A nanobody against a Clostridiaceae phage tail assembly chaperone

The starting design was a 113-residue nanobody (VHH) that lay against a helical surface of its target, a Clostridiaceae phage tail assembly chaperone protein (E, or 41 or 14). All structures and outcomes described here were computed, and none was measured in an experiment.

Target sequence: MARKISVKPVERIELEFADGTKKDILFSAASVATLDEEFDGALKVVSKIQTQPYETGAKIIYAGMKVCDDSITLDEVKALTVEMPFDIIMELIEEFTNNLSKTMNKKDIGAFKKDFIKEILQNMK

Starting design: DVQLQASGGGSVQAGGSLRLSCVASQNPRSFKSMGWYRQVPGSQRERVALIALAFTDYAGSVEGRFTISRDNAKNSIYLQMNNLKPEDSAVYYCRAHRDRDYWGQGTQVTVSS

Residues are numbered sequentially along each chain, not by an antibody scheme. The binder's CDR2 laid L50, A52, L53 and F55 across a hydrophobic patch formed by target I93, F112, F116, I117 and I120. In CDR1, N27 and K32 hydrogen-bonded to target D87 and Q50, respectively, while R29 joined framework R70 in salt bridges to target E94. Binder Y37, R47 and R95 covered target L121 and M124. Each design was made by swapping binder residues in the running best, initially this starting sequence.

The first design carried F55M, at a CDR2 phenylalanine that touched target F112, K113 and F116. Predicted affinity was essentially unchanged, and the swap was not kept. Methionine reached the same residues, suggesting that a flexible hydrophobic chain could stand in for the ring.

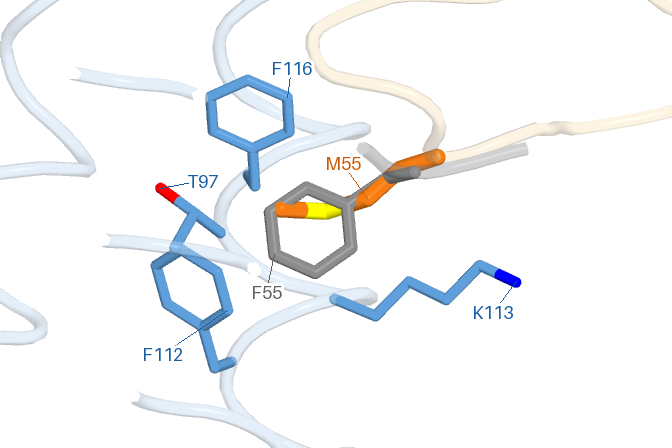
F55M is shown with the old side chain in gray, the new one in orange, and target T97, F112, K113 and F116 in blue. Dashes in these pictures mark polar contacts in a single prediction; the discussion ignores those that don't recur across predictions.

S33T added a methyl group to a CDR1 serine that only grazed target I120. The design came out ahead in the prediction and became the running best. Threonine rested against target I120 and M124, while target T97 gained contact with binder L53 and a hydrogen bond from the backbone of binder A54. The methyl probably filled a small hydrophobic gap.

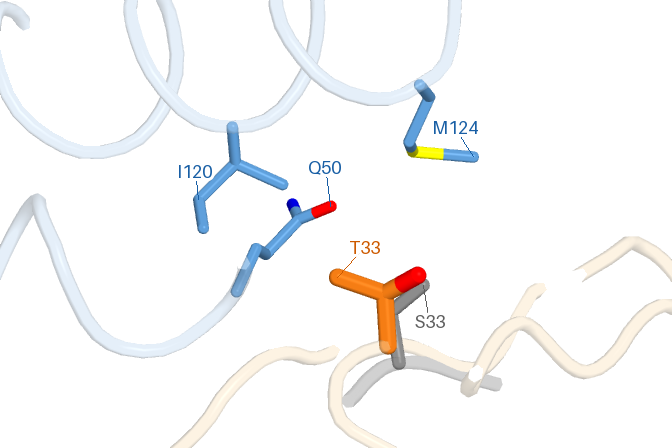
S33T is shown with target Q50, I120 and M124.

L53M replaced the CDR2 leucine lying against target I93, E94, T97 and F116. Predicted affinity decreased, so leucine stayed. Methionine kept those neighbors and reached target I49, but binder A52 lost contact with target F116. The longer chain may have shifted the loop, gaining reach at the expense of fit.

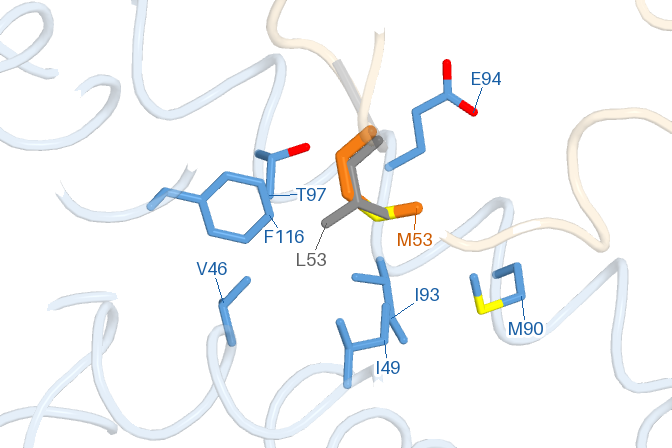
L53M is shown among target I49, I93, E94, T97 and F116.

The next design combined L53I, F55W and D57E in CDR2. Binder L53 and F55 shared target T97 and F116, and D57 touched target I117. The swaps were predicted to weaken binding greatly and were discarded. No reliable binding arrangement emerged, so contacts could not explain the result, although altered branching and added bulk may have crowded the loop.

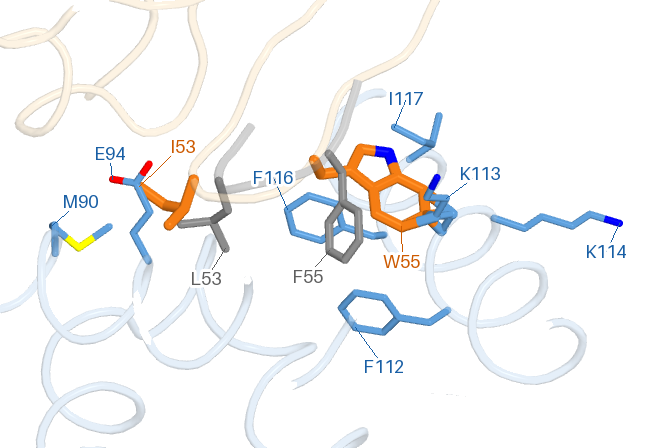
F55W and L53I are shown with target M90, E94, F112, K113 and F116.

L53K, A54L and F55L changed the same leucine and phenylalanine, plus the intervening alanine, which touched target T97 and N98. This design fell far behind in the prediction and was dropped. Its placement on the target was uncertain. A lysine charge in the hydrophobic patch was a plausible cause, but was not tested alone.

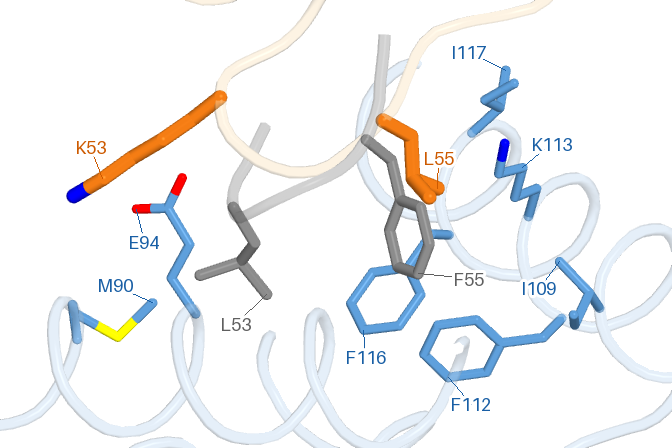
F55L and L53K are shown with target M90, E94, I109, F112 and F116.

R29K and S30G in CDR1 were tried with L53I in the hydrophobic patch. Binder R29 had touched target M90 and E91 and paired with E94, while S30 only brushed target F86. Predicted affinity decreased sharply, and the running best stood. The complex had no dependable geometry, leaving the shorter cation, the more flexible backbone and the reshaped hydrophobic group all as possible causes.

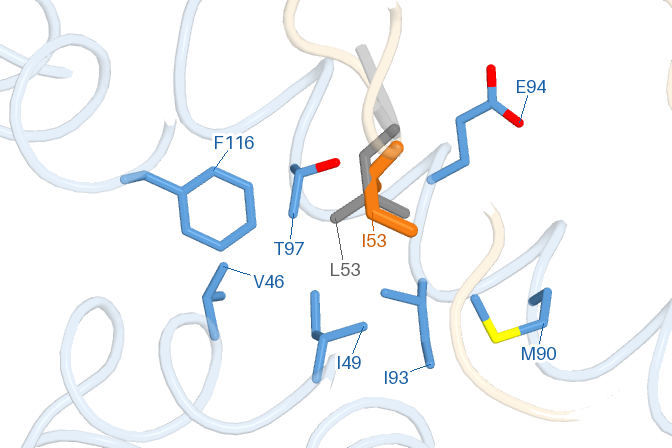
L53I is shown with target I49, I93, E94, T97 and F116.

Another design combined T33D, L53R and A54S. The threonine had contacted target I120 and M124, and the leucine and alanine both adjoined target T97. The set was predicted to destabilize the complex severely and was not retained. No clear docking position was found, perhaps because aspartate and arginine would be costly to bury against largely nonpolar surfaces.

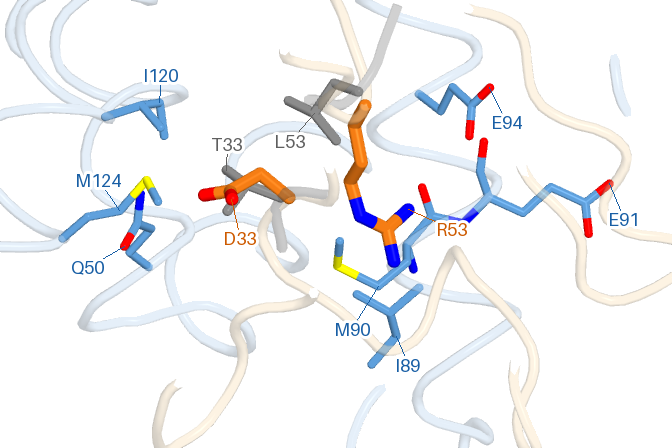
L53R and T33D are overlaid on the earlier design's pose, with target M90, E94, I120 and M124.

A54R alone replaced the CDR2 alanine that sat against target T97 and N98 and hydrogen-bonded to T97 through its backbone. Predicted affinity fell steeply, and alanine remained. The binder could not be placed with confidence. Arginine may have been too large for a site where the backbone approached the target helix so closely.

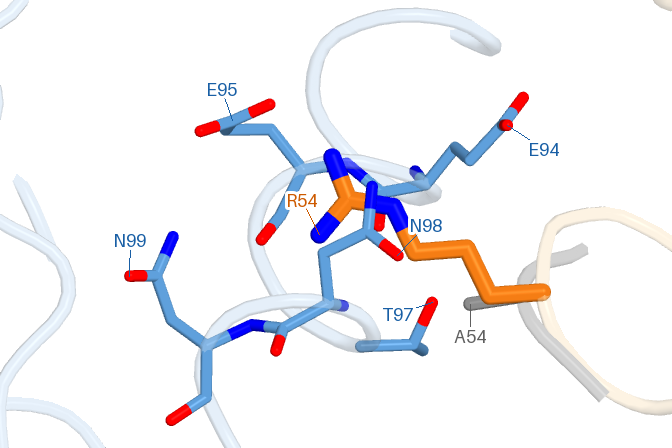
A54R is overlaid on the earlier design's pose, with target E94, T97 and N98.

R29K, A54S and D57G together altered binder residues that met target E94, T97 and I117, respectively. The design came out far behind in the prediction and was set aside. It yielded no trustworthy contacts, and the loss could not be assigned to any one swap.

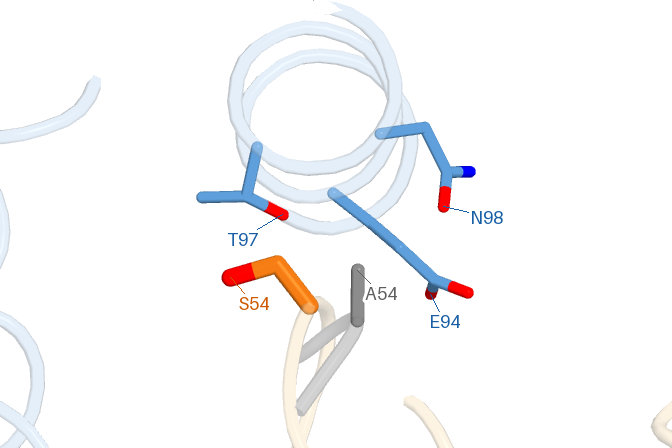
A54S is overlaid on the earlier design's pose, with target E94, T97 and N98.

K32Y replaced a CDR1 lysine that touched target Q50 and hydrogen-bonded to its backbone. The swap was predicted to strengthen binding greatly and joined S33T in the running best. Tyrosine gave up the hydrogen bond but contacted target I49, Q50, P53, F86 and M90. Its ring probably covered this mostly hydrophobic surface better than a flexible, charged chain could.

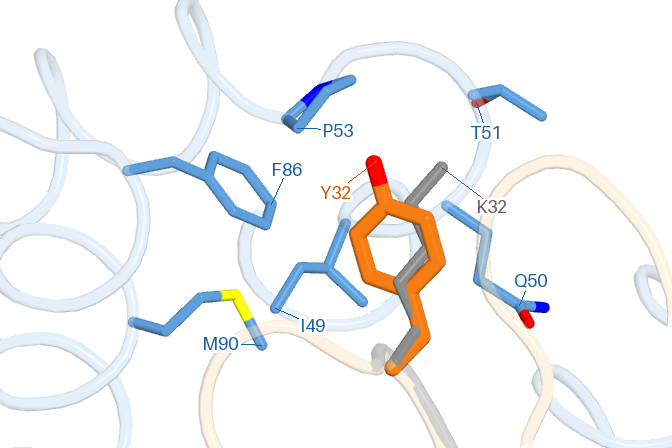
K32Y is shown with target I49, Q50, P53, F86 and M90.

R29Y, Y32W and A54N then changed that tyrosine, the alanine beside target T97, and the arginine that now paired with target E91 and E94. Predicted affinity decreased substantially, and none was kept. Binder Y29 lay against target F86, D87 and M90 and hydrogen-bonded to D87, but the salt bridges were gone, and W32 and N54 made only glancing contact. Binder S30 and F31 gained contacts while N27 lost its hydrogen bond, suggesting that CDR1 had rearranged around the larger rings.

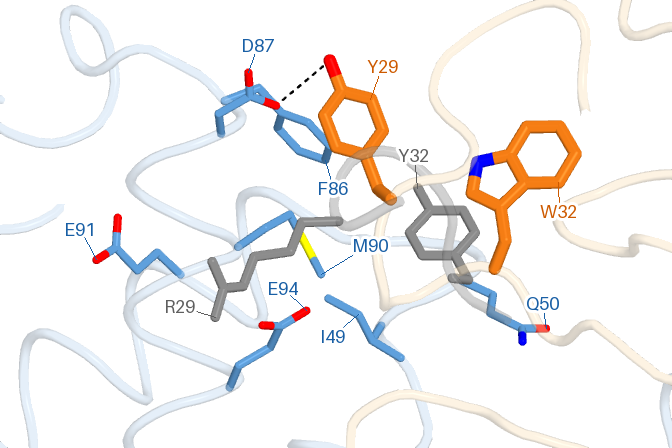
R29Y and Y32W are shown with target Q50, F86, D87, M90, E91 and E94.

P28M and S30L in CDR1 were combined with A52V in CDR2. The proline had no consistent partner, the serine skimmed target F86, and the alanine touched target F116. The design came out about level in the prediction and was not adopted. Binder L30 met target F86 and D87, and V52 met target F116 and I120. Losses elsewhere, including the salt bridge from binder R29 to target E91, may have offset this added contact.

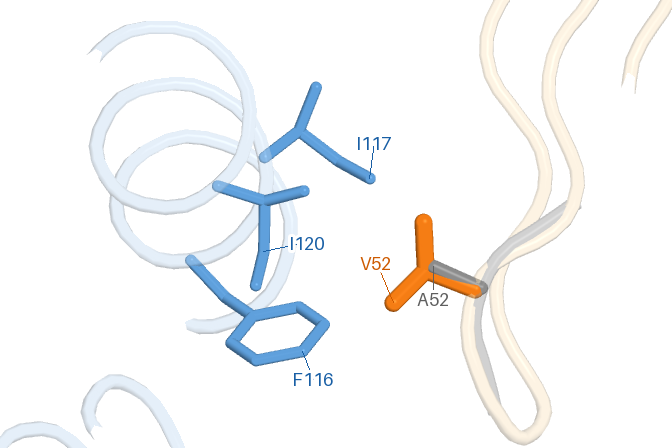
A52V is shown with target F116, I117 and I120.

D57T changed only the CDR2 aspartate beside target I117. It was predicted to weaken binding markedly, so aspartate stayed. No well-defined complex resulted, and the modest original contact did not explain such sensitivity. Aspartate may have helped maintain the local shape of the binder.

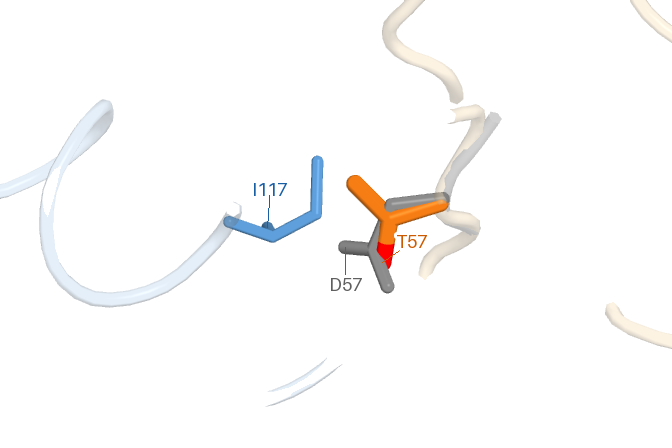
D57T is overlaid on the earlier design's pose, with target I117.

L53N, T56D and D57I changed that aspartate again, along with the leucine in the hydrophobic patch and a CDR2 threonine whose backbone hydrogen-bonded to target K113. The design trailed far behind in the prediction and was discarded. Its position on the target was unresolved, though the loss was consistent with the single swaps at binder positions 53 and 57.

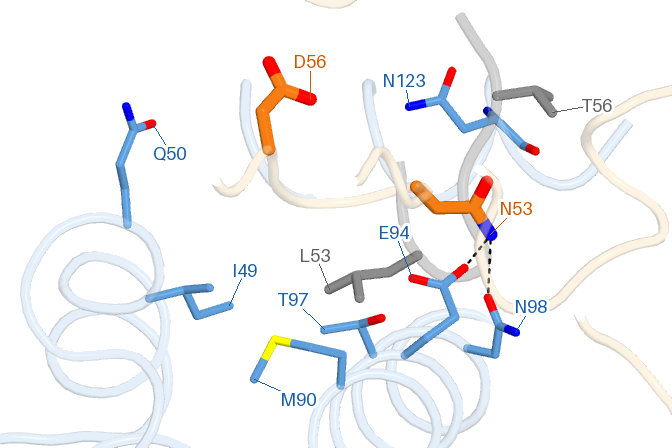
L53N and T56D are shown with target I49, M90, E94, T97 and N98.

S30L and A52V, near target F86 and F116, respectively, were next combined with A54S, beside target T97 and N98. These swaps were predicted to stabilize the complex, and all entered the running best. Leucine and valine again extended to target D87 and I120, respectively. Serine kept the backbone hydrogen bond and added others to target T97 and the backbones of T97 and N98. The level result with P28M in place of A54S suggested that this small hydroxyl helped, although A54S was never tested alone and had also appeared in designs that fell far behind.

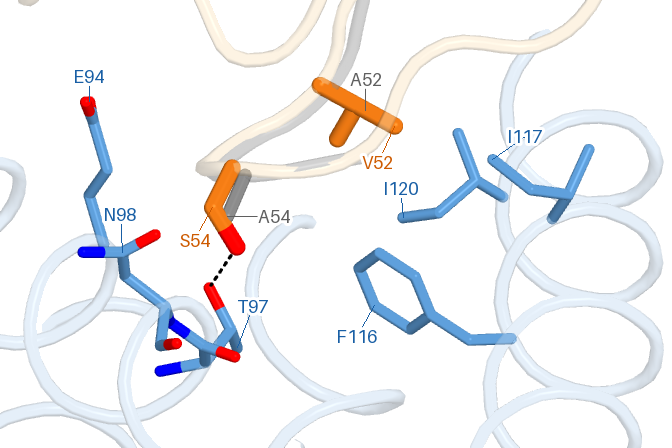
A54S and A52V are shown with target T97, N98, F116 and I120.

L50I altered the branching of a CDR2 leucine that touched target I117. Predicted affinity held about steady, and leucine was retained. Isoleucine also reached target L121, and binder V52 gained target I117, but these contacts brought no evident benefit.

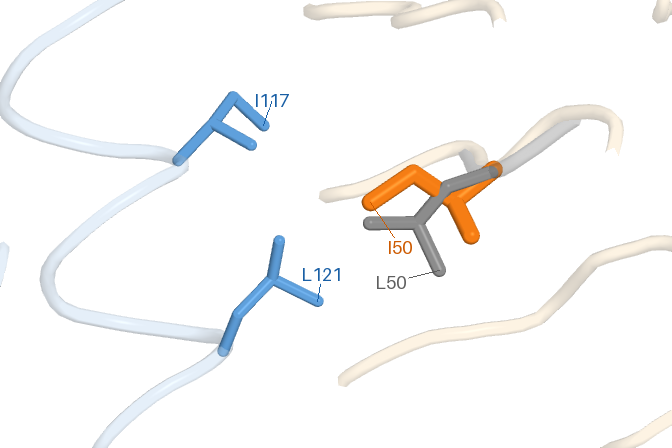
L50I is shown with target I117 and L121.

The best design overall carried S30L, K32Y, S33T, A52V and A54S. It came out far ahead of the start in the prediction, with a confidently modelled interface.

Final design: DVQLQASGGGSVQAGGSLRLSCVASQNPRLFYTMGWYRQVPGSQRERVALIVLSFTDYAGSVEGRFTISRDNAKNSIYLQMNNLKPEDSAVYYCRAHRDRDYWGQGTQVTVSS

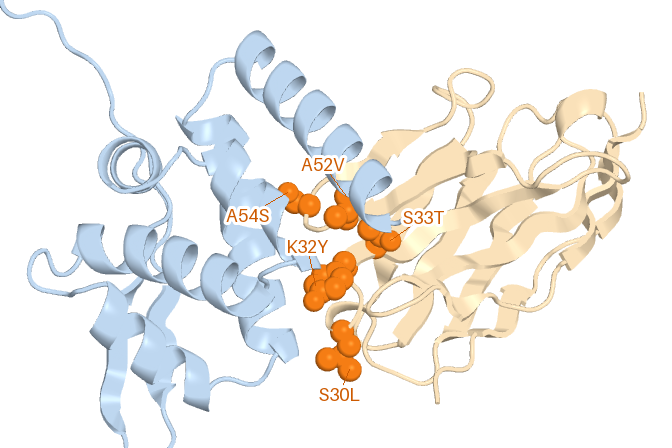
The final complex is shown with the target in pale blue, the binder in pale orange, and side chains that differ from the start as orange spheres.

Against this target, the predictions favored close hydrophobic coverage by CDR1 and CDR2. The clearest preferences were tyrosine at binder position 32, against target I49, P53, F86 and M90, and threonine at 33, near target M124. Around target F116, they favored leucine at binder position 53 and accepted phenylalanine or methionine at 55, with leucine or isoleucine at 50. Binder L30, V52 and a small, hydrogen-bonding S54 were favored as a group, while R29 and R70 remained paired with the target's glutamates. The predictions argued against methionine at binder position 53, arginine at 54 and replacing D57. On the weaker evidence of combined swaps, they also disfavored charge at 33 or 53, tryptophan at 32 and the loss of R29.